A binder for this site on FlgF, a flagellar basal-body rod protein from Alphaproteobacteria, faced a mixed chemical problem. The target's helices offered methionines, alanines and branched hydrocarbon side chains to bury, but among them lay asparagines and acidic residues, which are costly to cover without polar partners.

Target sequence: MENTSYIAMSRQAALRRSMDIVANNIANANTPAFKAERMVFQEYLAKPTKDEKLSFVEDVGTARDLSSGPLTTTGNDFDIALSDEGYFVVDSPLGERYTRHGRFQLDANGQLVTGSGYPVQGQAGPINIPEDGGRISIAGDGTVSNDDGILGKLQVVTFEDEQKLRKAANGLFIADPDMNPQQVAQPSMMQGMIEESNVQAVLELTRMMDINRAHESVAKLIQREDDRIKDMIDKLGRAPQG

Starting minibinder: SKLKLSKSELEFLQLFFVKIVSKRFENYGDDLDDDFPRNLVKQFAEAGFDLDTDEDLAFAKKELKELKERYKR

The two are predicted to dock like this:
Amino acid sequence: MENTSYIAMSRQAALRRSMDIVANNIANANTPAFKAERMVFQEYLAKPTKDEKLSFVEDVGTARDLSSGPLTTTGNDFDIALSDEGYFVVDSPLGERYTRHGRFQLDANGQLVTGSGYPVQGQAGPINIPEDGGRISIAGDGTVSNDDGILGKLQVVTFEDEQKLRKAANGLFIADPDMNPQQVAQPSMMQGMIEESNVQAVLELTRMMDINRAHESVAKLIQREDDRIKDMIDKLGRAPQG
Amino acid sequence: SKLKLSKSELEFLQLFFVKIVSKRFENYGDDLDDDFPRNLVKQFAEAGFDLDTDEDLAFAKKELKELKERYKR
């Protein structure tokens, strides 16, 4: 049946892409601030006859589960977790980037940077931390200070539709030019903590096996249809010869 | 063991293990932590999938090294 084969192939393709997404989630289960992804499907109907409907699945992209991951105490003064919505602002060589991955460090000049060395932005630009000012303190509103006084205030922004942010390397996000970052007036963050991934690796592995079994079942259906067609061709080739 | 896996299911898990390592490499490139495959074996075990530890880990480390070499050029 040609319609059965199209439906089976559509489902097989969707299952294969779901396996890729599950693999990516598991690969990032220990990536700070990583948000679990899932495939977005669009079902559409076709009526090849007046009495028959066919349902097809089209992969139209991925969506992120934006729920917060657990916060974990690390004890590192440069680890910062955002408690509410929002993103830190980072200055990369290719322009502004955004991240919830708050594992920061100091570069050789005492500037607060990401793990990739990109300056983390305060409201007045990059934040420099003097070596001789003592231990830093980061207040819940993002104010960075040491024993000598205030050093700056971390910039936190949000977006009207976070799903439109594009992924870049190393947990960074890119906003298209028509997206306008909106300053969070009262950010909420916690020093000495990191936001973990919201991926539940054990559940993702269990889902992976379910997807694989479904994929094998669809593959067997396609193989049986192919075998049935081959048998019909063989019988047609034999019957005239008698 | 917690789960009884068929031979084909075990072969799938081994290939899927390599697929996960490849996805990690795509996200992090040459900066990928060499301990990632070992940590992944632990996650599989936590889920009840008992991969052969030393052989599967050696295989995954070899695949990661080959991916790193391929993309250095």

All structures and outcomes here came from a structural model and remain untested predictions. Every swap was made in the binder.

## Mutant 1: L13I and I20W

In helix 1 of the starting binder, Leu13 touched the target's Met208 and Met209, while Ile20 lay against the target's Ala23, Ile26 and Ala27. With L13I and I20W, predicted affinity fell sharply. The model could not place the binder reliably. Tryptophan may have been too bulky, though L13I could also have contributed.

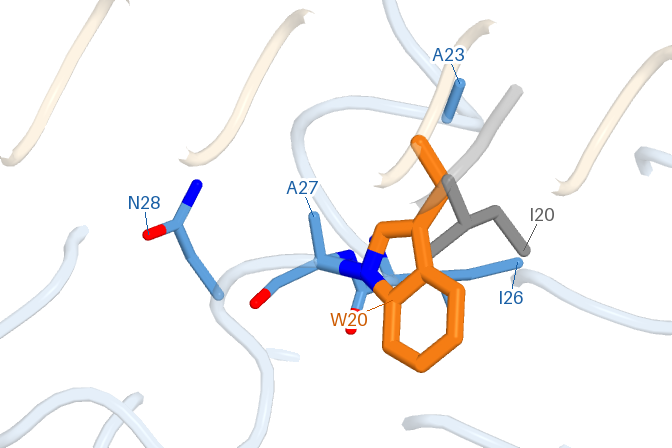
I20W beside target Ala23, Ile26 and Ala27, with the old side chain gray, the new one orange and target residues blue. Throughout, dashed lines are the polar contacts of just the one model drawn; the description keeps to bonds found in a majority of the models.

## Mutant 2: F12Y, N27Q and Q43M

The binder's Phe12 touched target Met19, Met208, Met209 and Asn212, its Asn27 hydrogen-bonded to target Asn24, and its Gln43, in helix 2, met target Ala201. This mutant was predicted to bind better and became the best design so far. Tyr12 kept target Met208 and Asn212, Gln27 added a hydrogen bond to target Asn28, and Met43 added contact with target Ala29. A longer amide and a more hydrophobic side chain plausibly helped, but their effects were not separated.

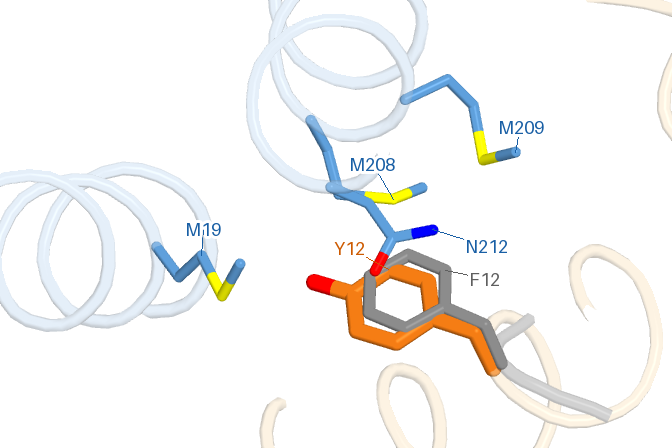
F12Y among target Met19, Met208, Met209 and Asn212.

## Mutant 3: Y12D, R24I and Y28Q

The binder's Tyr12 rested on target Met208 and Asn212. Its Arg24 hydrogen-bonded to target Asn28, Thr31 and the Ala27 backbone, and its Tyr28 met target Asn28 and Asn170. The mutant was predicted to bind far worse, with no dependable placement. Isoleucine could not supply arginine's hydrogen bonds, and aspartate probably suited the neighboring methionine poorly.

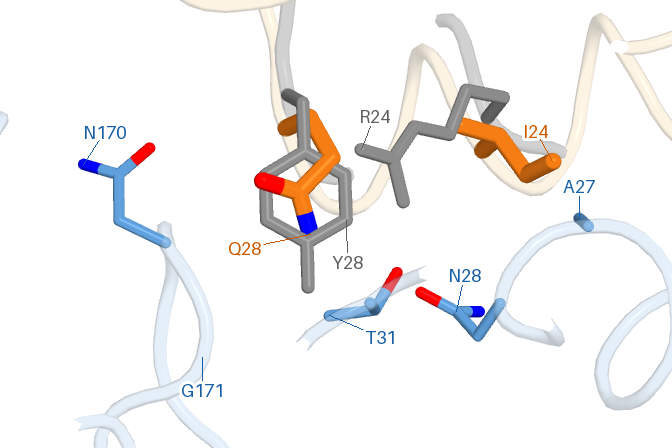
R24I and Y28Q, laid onto the earlier pose, near target Ala27, Asn28, Thr31 and Asn170.

## Mutant 4: S8K and I20V

The binder's Ser8 had no lasting target contact, while its Ile20 covered target Ala23, Ile26 and Ala27. Predicted affinity rose, and both swaps were carried forward. Lys8 formed a salt bridge with target Glu216, Val20 preserved isoleucine's contacts, and the binder's Phe16 now reached target Met19. Either the charge pair or a closer fit around valine could have explained the gain.

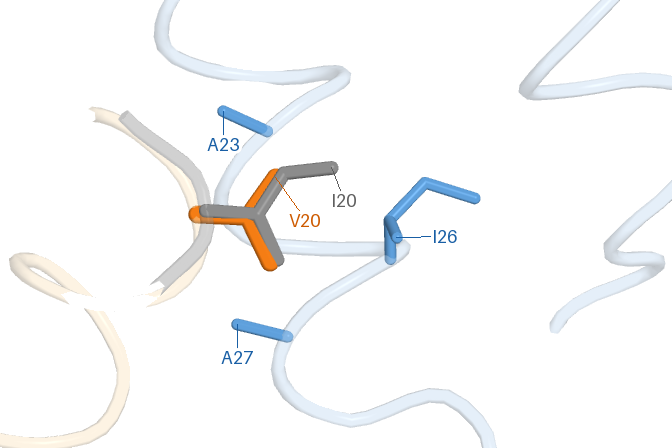
I20V against target Ala23, Ile26 and Ala27.

## Mutant 5: R24F and F44A

These swaps replaced the binder's Arg24, with its hydrogen bonds around target Ala27, and Phe44, which lay on target Leu205. Predicted affinity dropped steeply, and the binder's position became uncertain. Losing hydrogen-bond donors in helix 1, hydrophobic bulk in helix 2, or both was the likely cause.

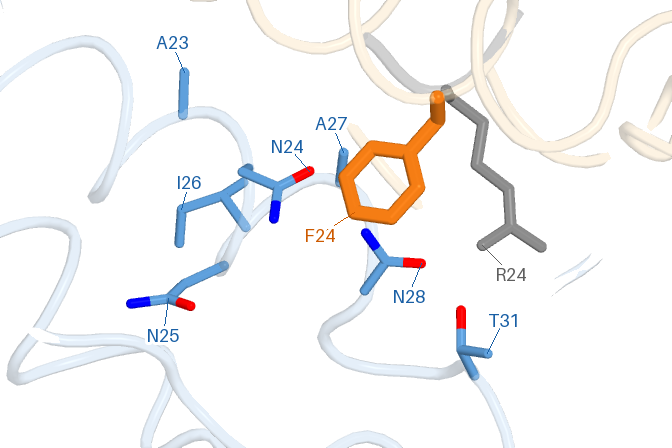
R24F, laid onto the earlier pose, near target Ala27, Asn28 and Thr31.

## Mutant 6: L5M, F16Y and F44W

The binder's loop residue Leu5 only grazed target Met209, and its Phe44 touched target Leu205. Its Phe16 sat among target Met19, Val22, Ala23, Ile26 and Met208. This combination was predicted to bind much worse, and no reliable complex emerged. Tyrosine may have buried an unpaired hydroxyl, or tryptophan may have crowded the interface.

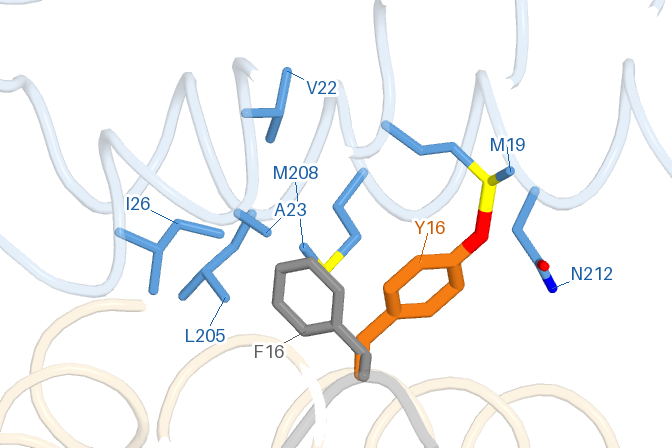
F16Y among target Met19, Val22, Ala23, Ile26 and Met208.

## Mutant 7: K19P, R24F and F49Y

The binder's Lys19 formed a salt bridge with target Asp20, its Arg24 bonded around target Ala27, and its loop residue Phe49 touched target Leu205, Met208 and Met209. Predicted affinity fell greatly, leaving the arrangement unresolved. Proline lacks a backbone NH and could have distorted helix 1, while arginine's hydrogen bonds were again removed.

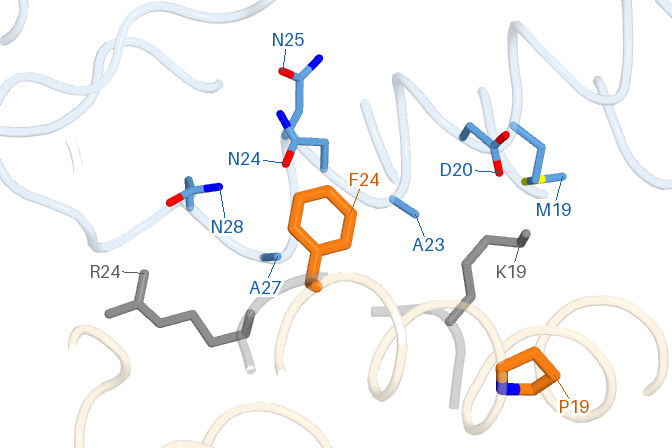
R24F and K19P, laid onto the earlier pose, near target Asp20, Ala23, Ala27 and Asn28.

## Mutant 8: K19L, Y28H and D56T

Besides pairing with target Asp20, the binder's Lys19 touched target Met19 and Ala23. Its Tyr28 met target Asn28 and Asn170, while Asp56, in helix 3, had no steady partner on the target. The mutant was predicted to bind far better and became the best design so far.

Leu19 lay against target Ala23, and the binder's Lys23 now paired with target Asp20. His28 retained the hydrogen bond to target Asn28 and touched target Thr31, while Thr56 stayed clear of the target. The binder's Arg24 switched from target Thr31 to Asn30, and its Glu9 lost a salt bridge to target Arg213. Placing leucine over alanine while another lysine satisfied the acid may have helped, although no swap was tested alone.

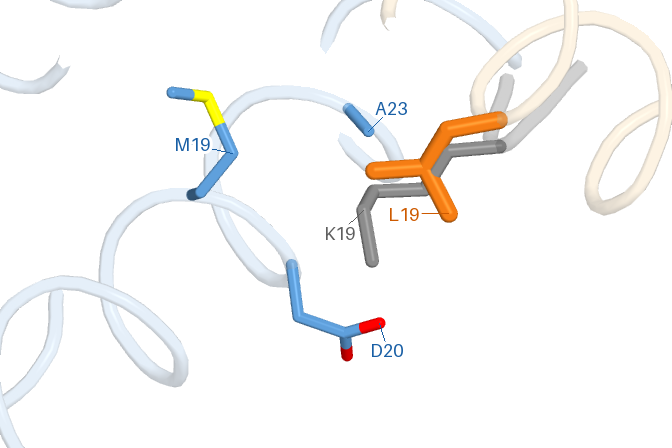
K19L near target Met19, Asp20 and Ala23.

## Mutant 9: V20K and K23H

The binder's Val20 covered target Ala23, Ile26 and Ala27, and its Lys23 held the salt bridge to target Asp20. A large fall in predicted affinity followed, with no trustworthy placement. Lysine probably brought charge onto a nonpolar patch, while histidine, shorter and mostly neutral, was a poor substitute partner for the acid.

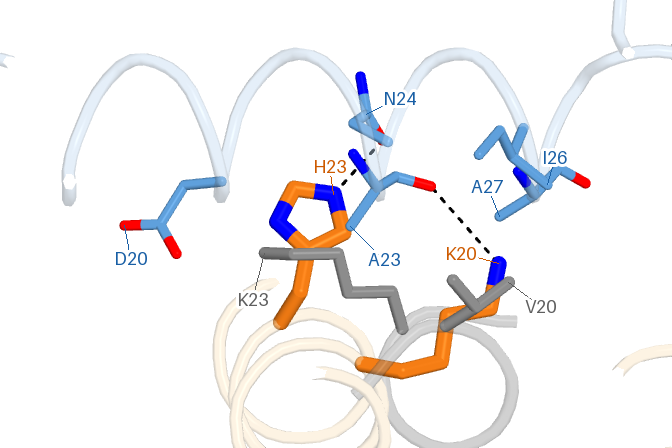
K23H and V20K near target Asp20, Ala23, Ile26 and Ala27.

## Mutant 10: Q27E and A47Q

The binder's Gln27 hydrogen-bonded to target Asn24 and Asn28, and its Ala47, in helix 2, touched target Val202 and Leu205. The mutant was predicted to bind far worse, and the binder shifted. Glu27 traded those hydrogen bonds for a salt bridge with target Lys167, while Gln47 kept alanine's neighbors. The new charge pair may have been a poor exchange, or glutamine may have needed more room.

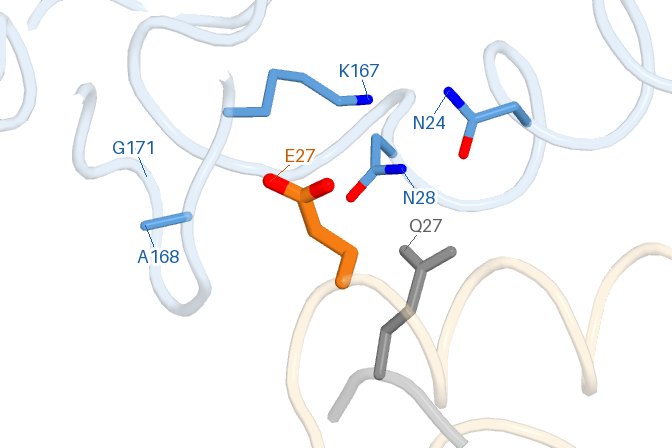
Q27E near target Asn24, Asn28 and Lys167.

## Mutant 11: F16Y, K23N and M43F

The binder's Phe16 occupied the hydrophobic patch around target Val22 and Met208, its Lys23 paired with target Asp20, and its Met43 touched target Ala201. Predicted affinity plunged, and the model settled on no clear complex. A buried hydroxyl was again a suspect, alongside the loss of lysine's charge and a stiffer side chain at position 43.

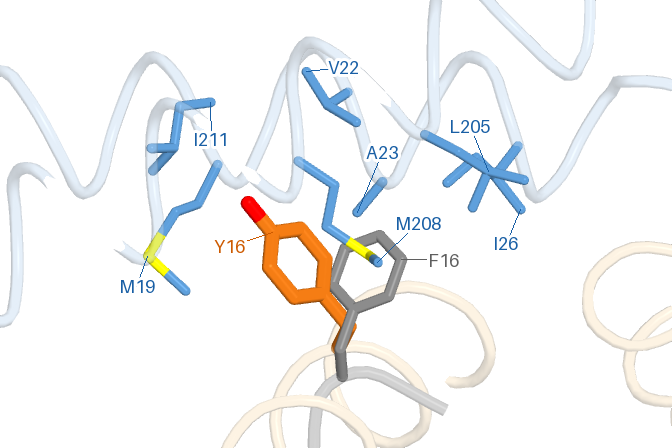
F16Y near target Met19, Val22, Ile26 and Met208.

## Mutant 12: Q27R and M43Y

These swaps removed the binder's Gln27, bonded to target Asn24 and Asn28, and Met43, beside target Ala201. Much weaker binding was predicted, in a shifted position. Arg27 touched target Asn28 without making either hydrogen bond, and Tyr43 met target Ala29 and Ala201. Lost amide pairing or added bulk could have been responsible.

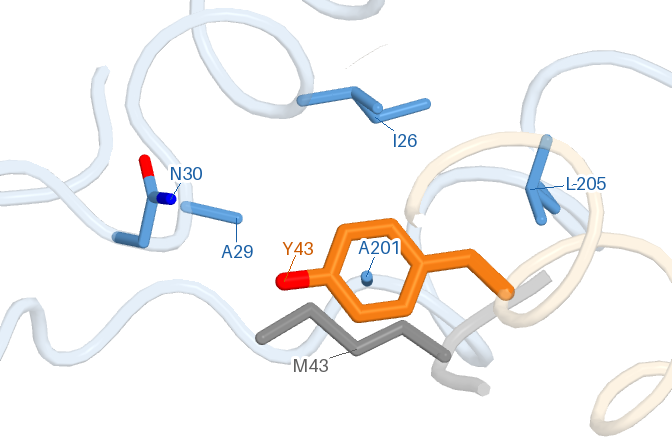
M43Y near target Ile26, Ala29 and Ala201.

## Mutant 13: Y12R, L40F and A47K

The binder's Tyr12 rested on target Asn212, its Leu40 in helix 2 brushed target Ile26, and its Ala47 met target Val202 and Leu205. Predicted affinity fell a long way. Yet Arg12 formed a salt bridge with target Glu216, Phe40 settled against target Ile26, and Lys47 hydrogen-bonded to target Thr206 while losing Val202. These contacts did not readily explain the fall, though charges near hydrophobic surface can be costly.

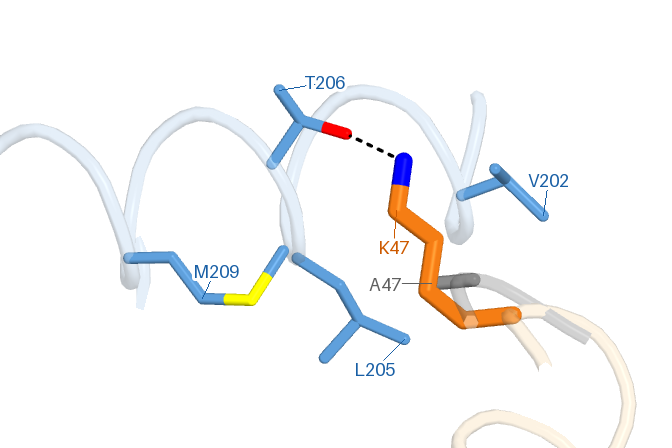
A47K near target Val202, Leu205 and Thr206.

## Mutant 14: Y12S, L13F and A47S

The binder's Tyr12 touched target Asn212, its Leu13 target Met208, and its Ala47 target Val202 and Leu205. This mutant was predicted to bind far worse. Ser12 hydrogen-bonded to target Asn212 and Phe13 added target Met209, but Ser47 lost target Leu205, and the binder's Phe36 left target Ala27. The serines probably buried too little nonpolar surface, though crowding by Phe13 remained possible.

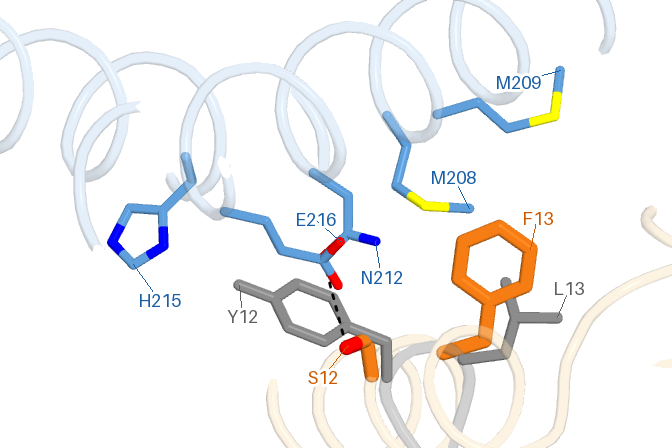
Y12S and L13F near target Met208, Met209 and Asn212.

## Mutant 15: K8S, Y12F and F17M

The binder's Lys8 paired with target Glu216, its Tyr12 touched target Asn212, and its Phe17 had no consistent target contact. Predicted affinity was essentially unchanged, so the best design so far stayed. Ser8 lost the salt bridge, Phe12 touched target Met19, Met208 and Asn212, and Met17 found no partner. Either the salt bridge mattered little or the extra packing offset its loss.

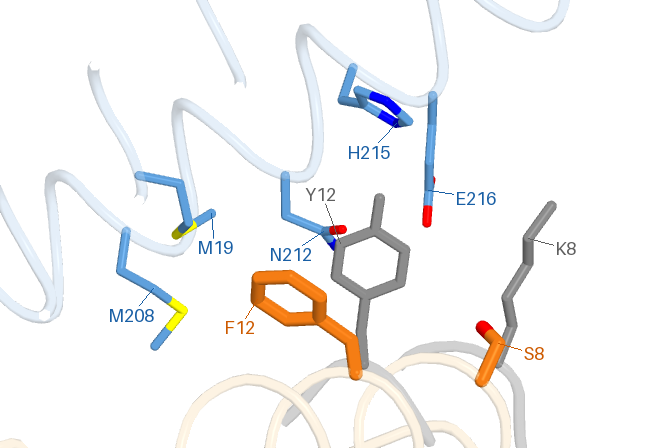
Y12F and K8S near target Met19, Met208, Asn212 and Glu216.

## What this target wants from a binder

Mutant 8 was the best overall and was predicted to bind far better than the start, in a confidently modelled complex. It carried S8K, F12Y, K19L, I20V, N27Q, Y28H, Q43M and D56T.

Final sequence: SKLKLSKKELEYLQLFFVLVVSKRFEQHGDDLDDDFPRNLVKMFAEAGFDLDTDETLAFAKKELKELKERYKR

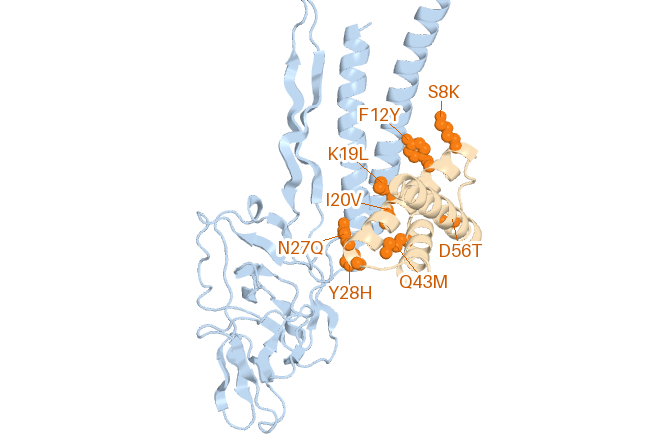
The final complex, with the target pale blue, the binder pale orange and side chains that differ from the start as orange spheres.

Because swaps came in groups, individual preferences remained inferences. In the binder's helix 1, the predictions favored a hydrophobic center: Phe16 between the target's helices, Leu13 on target Met208, Leu19 on target Ala23, and a compact branched residue such as Val20. Position 12 accepted either phenylalanine or tyrosine. Further along, they favored matched polar groups: Lys23 for target Asp20, Arg24 for the target's Ala27 backbone, and Gln27 and His28 for the target's asparagines. Lys8 appeared dispensable.

Beyond helix 1, the binder's Phe36 covered target Ala27, while flexible Met43, aromatic Phe44, small Ala47 and Phe49 covered the nonpolar strip from target Ala201 to Met209.

The predictions argued against a hydroxyl at binder position 16, bulk or charge at 20, proline within helix 1, rings at 43, polar residues at 47, nonaromatic residues at 12, and giving up Lys23, Arg24 or Gln27. They favored keeping the hydrophobic fit and existing hydrogen bonds over trading them for new salt bridges.